# Side-chain preferences of a nanobody against a glycine cleavage H protein

A leucine in a helix near the C-terminus marks this site on the glycine cleavage system H protein of Chlamydiota, offering a hydrophobic surface among acidic neighbours.

The target sequence is: MKYTDSHEWVVLESTDVARIGVTQFAQKELGDIVYVELPTLHKKVTAGQEVVVLESTKAAADVYSPVSGEIVEVNQSLSTQPELINQSSEKEGWLFKLRLSNSSELDLLMDEKDYRAMLNGA

The starting nanobody is: EVQLVESGGGVVQPGGSLRLSCAASGFIISDNVDYWYRQAAGIERELIATILVNGIVLYVDSVKGRFTISRDNSENTMYLQMNSLRAEDTGLYYCARLDPDDIDEYYWGQGTLVTVSS

Co-folded model of the target and the binder:
């Protein structure tokens, strides 16, 4: 699993498909998620682009894509159960899946050790 | 038509510095993703640095702290400042840009050669 400075995670499901969501740290900081604006299927996104909007009881936040690719799946359960992001942010609360255009972009992201170090020492 | 042209390669001693340039022409919007790759002899191209659409810069661990990517949108030019060069940095350096109309396709430069030798 790879991580960003803006608290997204990404994991490969196959050689060219990745699953993306927000970290446990991010969902704790946002509070109770009440609405998720998911992207449309087949949308092409580039690394660092805004893709999802999360709305909590406290604020709205953008989720940025960690990598470049095409949207091939979105977690439709979040339309009726946005709280899955709070309950299981790194598993059942996943946001979208990409077919990767450049898998080498993953090599520039933090591993879990580096991400935990960033959270503890900033 | 998008074209990328690298320059600034050369021969330098270990510990030396070089500044590479990647000049772009055609209809390029600054909110795209740009890349630096390198290729040592007998090895596949390695992505070493990127500047994202939001301006965030990322590096592989092997160059972090030594290389700095930047972009001058008014000149439509990207740079790679390389400091503390090592023998393993020797290779052909390419810039690349994602095709905004087909994210599976890239525009590539011709490459500029960097040789680090004592």
């Amino acid at each position: 699993m790879k991580y960003t400075d803006s608290h997204e995670w990404v994991v490969l499901e196959s050689t060219d498909v990745a699953r993306i969501g927000v970290t446990q740290f991010a969902q704790k900081e946002l509070g109770d998620i009440v609405y998720v604006e998911l992207p449309t299927l087949h949308k092409k996104v580039t690394a660092g682009q805004e893709v999802v909007v999360l709305e909590s009881t406290k604020a709205a936040a953008d989720v940025y894509s960690p990598v470049s690719g095409e949207i091939v799946e979105v977690n439709q359960s979040l339309s009726t159960q946005p709280e899955l992001i709070n309950q299981s942010s790194e598993k059942e609360g996943w946001l979208f899946k990409l077919r990767l255009s450049n898998s080498s972009e993953l090599d520039l992201l933090m591993d879990e050790k580096d991400y935990r170090a960033m959270l503890n020492g900033a | 038509e998008v074209q990328l042209v690298e320059s600034g390669g050369g021969v330098v001693q270990p510990g030396g510095s070089l500044r590479l340039s990647c000049a772009a022409s055609g209809f390029i919007i600054s909110d795209n993703v740009d890349y630096w790759y390198r290729q040592a002899a007998g090895i596949e191209r390695e992505l070493i640095a990127t500047i994202l659409v939001n301006g965030i810069v990322l590096y592989v661990d092997s160059v972090k702290g030594r290389f700095t990517i930047s972009r001058d949108n008014s000149e439509n030019t990207m740079y790679l400042q390389m400091n503390s060069l090592r023998a393993e940095d020797t290779g052909l350096y390419y810039c690349a840009r994602l095709d905004p109309d087909d994210i599976d396709e890239y525009y590539w430069g011709q490459g500029t050669l960097v040789t680090v030798s004592s």

Numbering runs sequentially along each chain and follows no antibody convention. The leucine, target L108, lies against binder L47, T50 and L58, while CDR2 and CDR3 also reach nearby target loops and strands. All structures and binding effects described here, however plausible, are computed rather than measured. Each variant is compared with the template, the best design at that point, and its mutation is carried forward only where stated.

1. I103→Y alters a CDR3 residue that rests against target K44, G69, E70 and S101. In this model, it appears to leave the binder worse at binding the target. The tyrosine keeps the backbone hydrogen bond to target S101 but lies along K44, V45 and T46, and binder L98 loses contact with T46. The ring is probably too bulky for the original position.

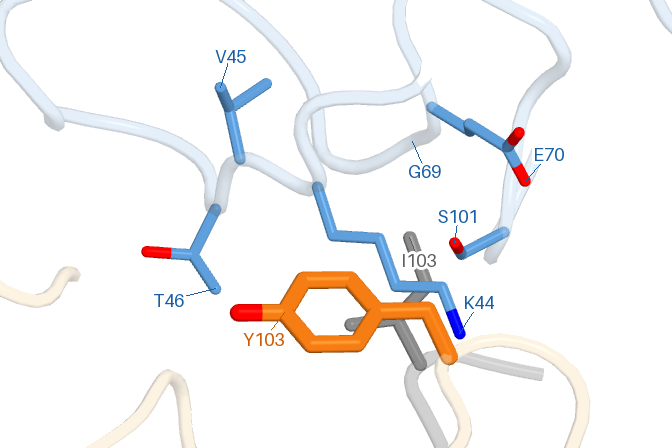
I103→Y, with the old side chain gray, the new one orange, and target K44, V45, T46, G69, E70 and S101 blue. These views use one predicted model apiece and draw its polar contacts as dashes; the text follows the consensus of the predictions, so the two can differ.

2. Y59→F removes the hydroxyl from a CDR2 residue that only grazes target L108. Predicted affinity is essentially unaltered. The phenylalanine is equally peripheral, and binder V33 gains contact with target T46. The hydroxyl seems dispensable.

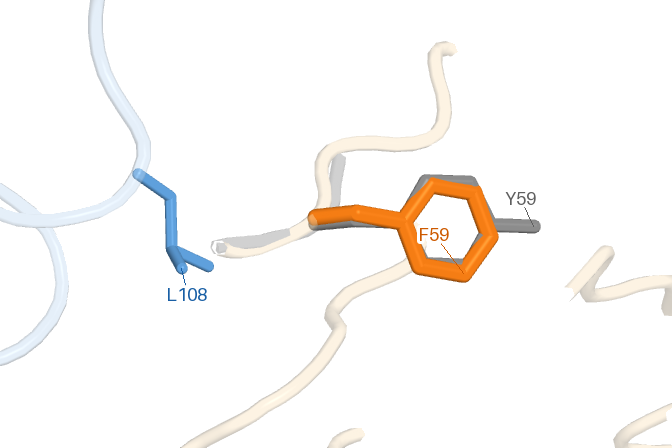
Y59→F beside target L108.

3. L52→K places a charge where a CDR2 leucine covers target A47 and G48. The change seems to hurt modelled binding. Lysine retains both contacts and adds a hydrogen bond to the backbone of target P66. Stripping water from its compact charged group may cost more than that bond returns.

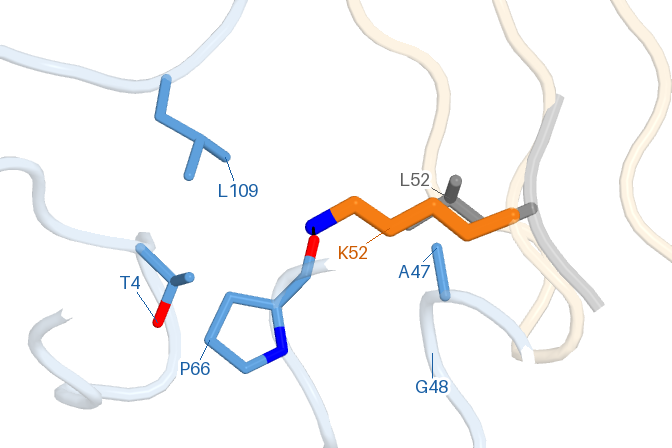
L52→K with target A47, G48 and P66.

4. I103→T puts a smaller, polar residue where isoleucine meets target K44, G69, E70 and S101. In this model, the binder appears no better or worse at binding. The packing disappears, but the backbone bond to target S101 survives, and binder D102 forms a salt bridge with target K44 that may compensate.

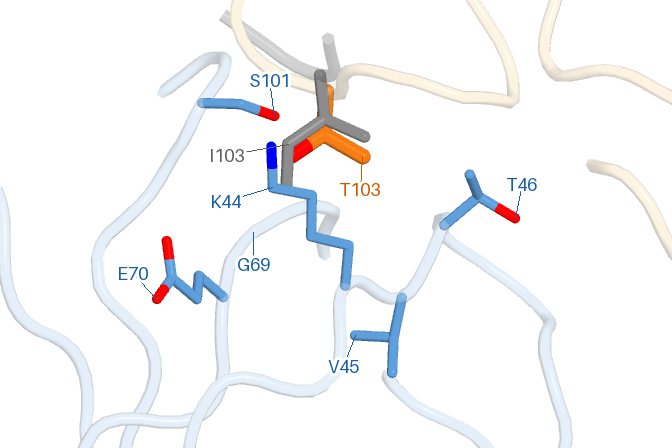
I103→T with target K44, G69, E70 and S101.

5. Y35→F removes the hydroxyl of a CDR1 tyrosine that both leans on and hydrogen-bonds to target E105. Predicted affinity is severely compromised. The ring still touches the glutamate, but the hydrogen bond is gone. Since only the hydroxyl differs, the result suggests that this carboxylate needs a polar partner when the binder covers it.

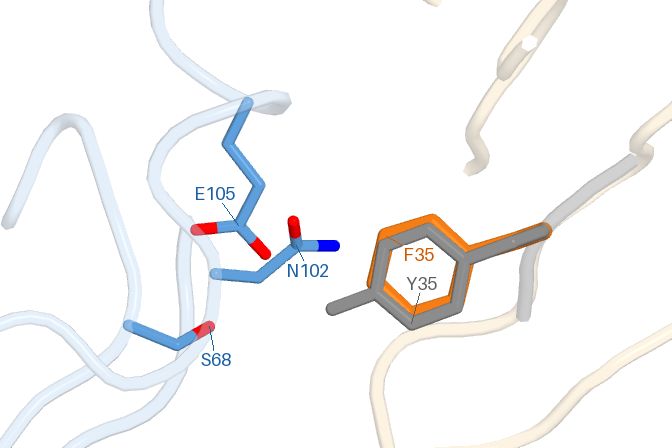
Y35→F with target S68, N102 and E105.

6. V33→I enlarges a CDR1 residue at the fringe of target T46, A47 and E105. The change seems to do little to computed binding. Isoleucine settles against target T46 and A47, and binder V60 reaches target D107, while binder L52 loses target G48. These small shifts may cancel.

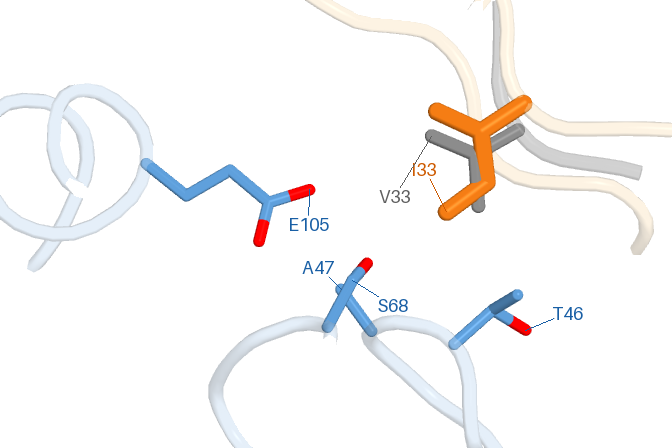
V33→I with target T46, A47, S68 and E105.

7. I103→S substitutes a very small side chain for the one touching target K44, G69, E70 and S101. In this model, binding appears neither better nor worse. As with threonine, the packing goes, the backbone bond stays, and binder D102 pairs with target K44. Hydrophobic bulk therefore looks replaceable here.

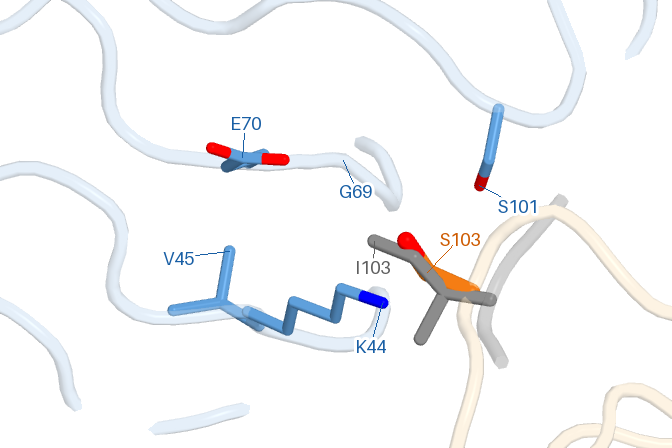
I103→S with target K44, G69, E70 and S101.

8. I56→K introduces a positive charge at a CDR2 position with no persistent target contact. Predicted affinity is improved, and this variant becomes the template. The lysine lies against target D5 and forms a salt bridge with it, while binder D104 pairs with target R99. A long cationic side chain probably reaches an acidic partner that isoleucine cannot use.

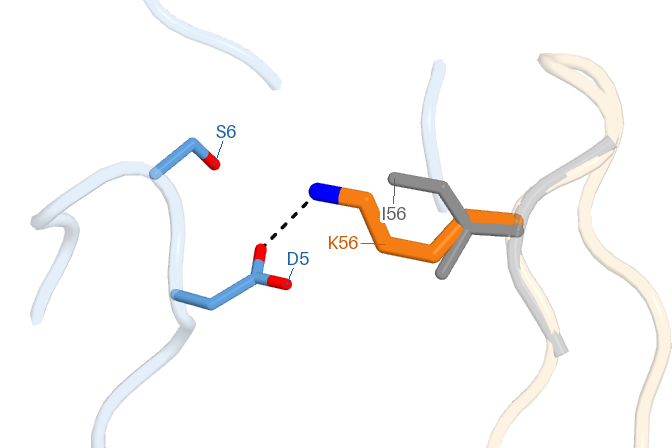
I56→K with target D5 and S6.

9. Y59→R exchanges the ring skimming target L108 for a flexible, charged side chain. The change seems to hurt predicted binding. Arginine remains marginal to that leucine, but binder L52 and V53 lose target G48, and V53 loses its backbone bond to target A47. An aromatic ring may help hold CDR2 in shape.

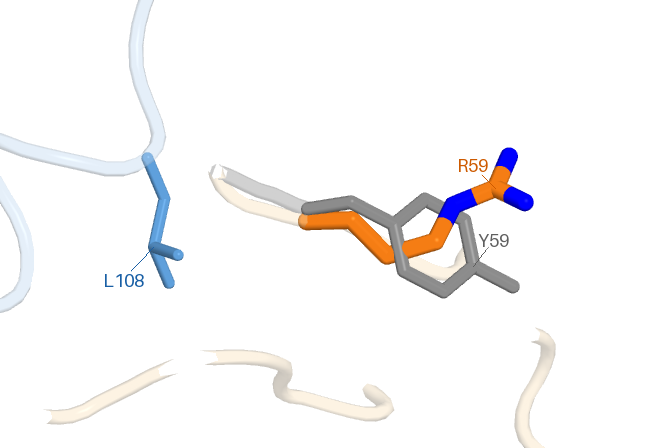
Y59→R beside target L108.

10. D104→Q neutralises the CDR3 aspartate paired with target R99. In this model, it appears to leave binding about where it was. Glutamine gives up the salt bridge and merely brushes target S101, which suggests that the bridge contributes little.

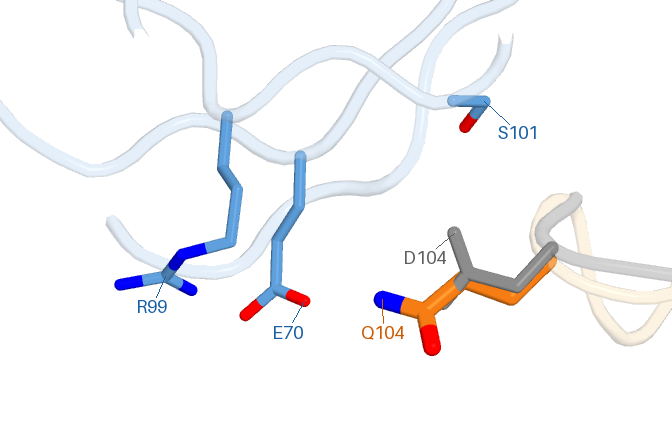
D104→Q with target E70, R99 and S101.

11. L52→V shortens the side chain over target A47 and G48. Computed affinity is effectively unaltered. Valine keeps both contacts, binder V53 trades packing against target Q49 for A47, and binder V60 loses target L108. A smaller hydrophobic residue apparently suffices for this loop.

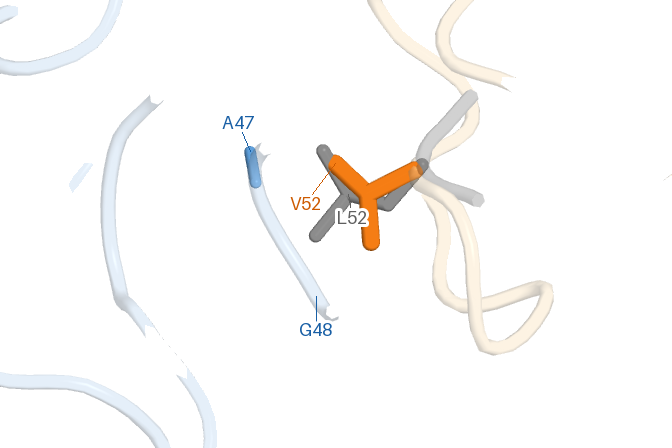
L52→V with target A47 and G48.

12. I103→V trims one carbon from the residue that now contacts target K44, G69 and S101. The change seems to make no real difference to predicted binding. Valine preserves these contacts and the backbone bond, so the extra carbon is probably unnecessary.

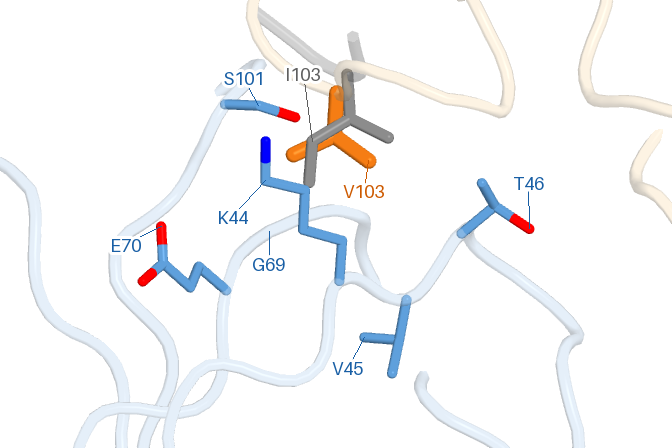
I103→V with target K44, G69 and S101.

13. L58→I moves the branch point of a CDR2 side chain resting on target L108. In this model, the binder appears worse at binding. Isoleucine still meets that leucine, but binder K56 no longer packs against target D5. Branching near the backbone may disturb the local fit and the placement of the lysine.

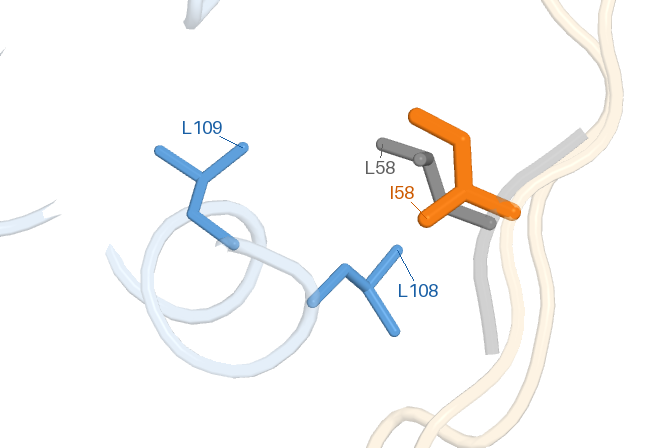
L58→I with target L108 and L109.

14. K56→T replaces the lysine salt-bridged to target D5 with a short, neutral residue. Predicted affinity is compromised. Threonine, like the original isoleucine, makes no lasting target contact, supporting the inference that this position needs reach and positive charge.

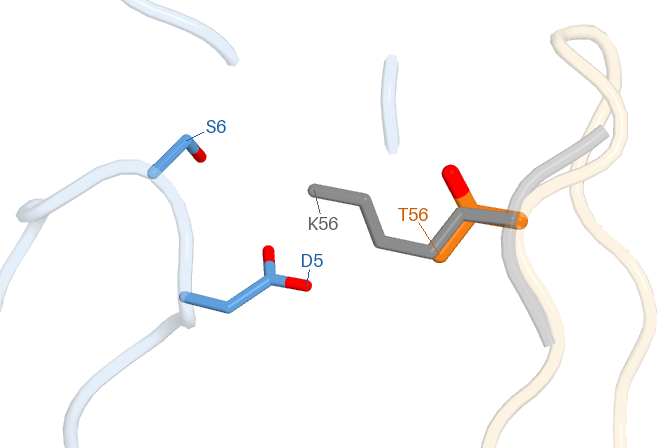
K56→T with target D5 and S6.

15. V33→A shrinks a residue in glancing contact with target T46, A47, S68 and E105. The change seems to hurt modelled binding. Alanine has no stable contact, binder V53 and Y106 lose their bonds to the backbone of target A47 and S101 respectively, and binder V60 leaves target L108. Some bulk here may brace the surrounding loops.

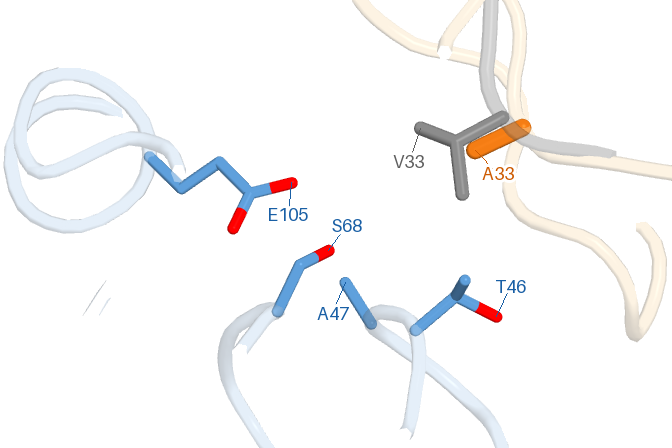
V33→A with target T46, A47, S68 and E105.

16. L58→Y sets an aromatic residue where leucine meets target L108. In this model, it appears to weaken binding. Tyrosine touches target L108 and L109 and hydrogen-bonds to D5, but binder V53 and V60 lose target Q49 and L108 respectively. Taken with the isoleucine variant, this suggests that the shape of leucine suits its neighbours better.

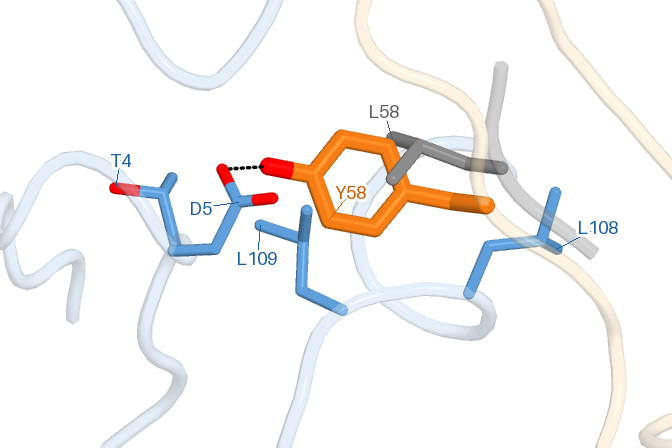
L58→Y with target D5, L108 and L109.

17. D34→M replaces a CDR1 aspartate that has no consistent target contact. Predicted affinity is improved, and the mutation joins the template. Methionine also stays clear of the target. Binder V60 gains target D107, while binder L52 and V53 lose target G48 and V53 loses its backbone bond to target A47. These contacts do not explain the gain, which might arise from better packing within the nanobody.

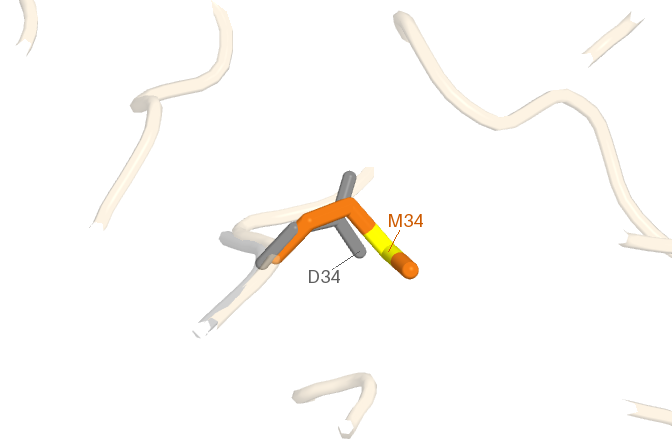
D34→M, with no target residue near enough to be drawn.

18. L52→R puts a long cation where leucine now touches target A47. The change seems to do little to predicted binding. Arginine covers target A47 and G48 and bonds to the backbone of P66, while binder V33 loses target T46. Its diffuse charge may be easier to accommodate than that of lysine, although the two are tested on different templates.

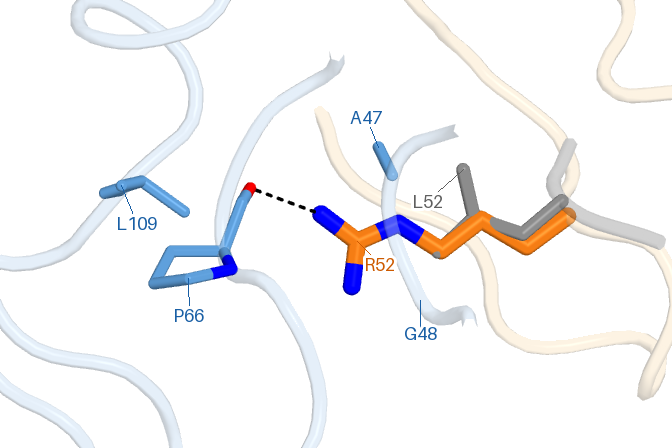
L52→R with target A47, G48 and P66.

19. Y106→I replaces a CDR3 tyrosine that lies on target N102 and hydrogen-bonds to the backbone of target S101. In this model, it appears to leave the binder better at binding, and it is retained. Isoleucine keeps the N102 contact without the bond. Binder Y35 gains a hydrogen bond to target N102, and binder L98 takes over from I103 in packing against target S101. The smaller residue may let its neighbours settle more favourably.

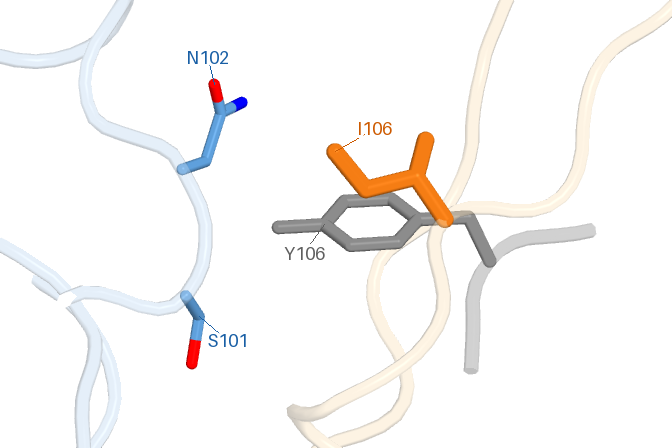
Y106→I with target S101 and N102.

The best design overall is D34→M + I56→K + Y106→I. It is predicted to bind far better than the starting nanobody, and its interface is modelled with confidence.

Its sequence is: EVQLVESGGGVVQPGGSLRLSCAASGFIISDNVMYWYRQAAGIERELIATILVNGKVLYVDSVKGRFTISRDNSENTMYLQMNSLRAEDTGLYYCARLDPDDIDEIYWGQGTLVTVSS

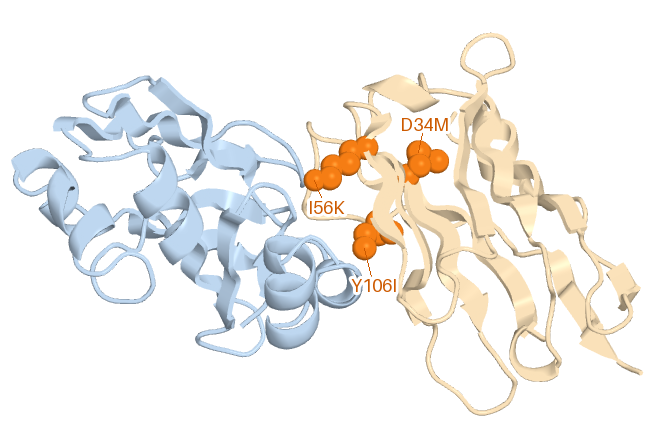
The final complex, with the target pale blue, the binder pale orange, and the side chains that differ from the start as orange spheres.

The predictions favour a binder that combines well-placed polar partners with aliphatic packing. The clearest preference is for tyrosine at binder position 35, which hydrogen-bonds to target E105 and N102. Lysine is favoured at 56 to pair with target D5, leucine at 58 to fit target L108, and isoleucine at 106 to lie against target N102. Binder Y37 also bonds to that asparagine, and binder L47 and T50 cover the target leucine, although no variant tests them.

Among the supporting binder positions, the predictions favour methionine over aspartate at 34, valine or isoleucine at 33, and an aromatic ring at 59. Position 103 accepts small or branched residues, all of which keep the backbone bond to target S101, and position 52 accepts leucine, valine or arginine. The changes to avoid are tyrosine at 103, lysine at 52, alanine at 33, arginine at 59, isoleucine or tyrosine at 58, a short neutral residue at 56 and, above all, loss of the hydroxyl at 35.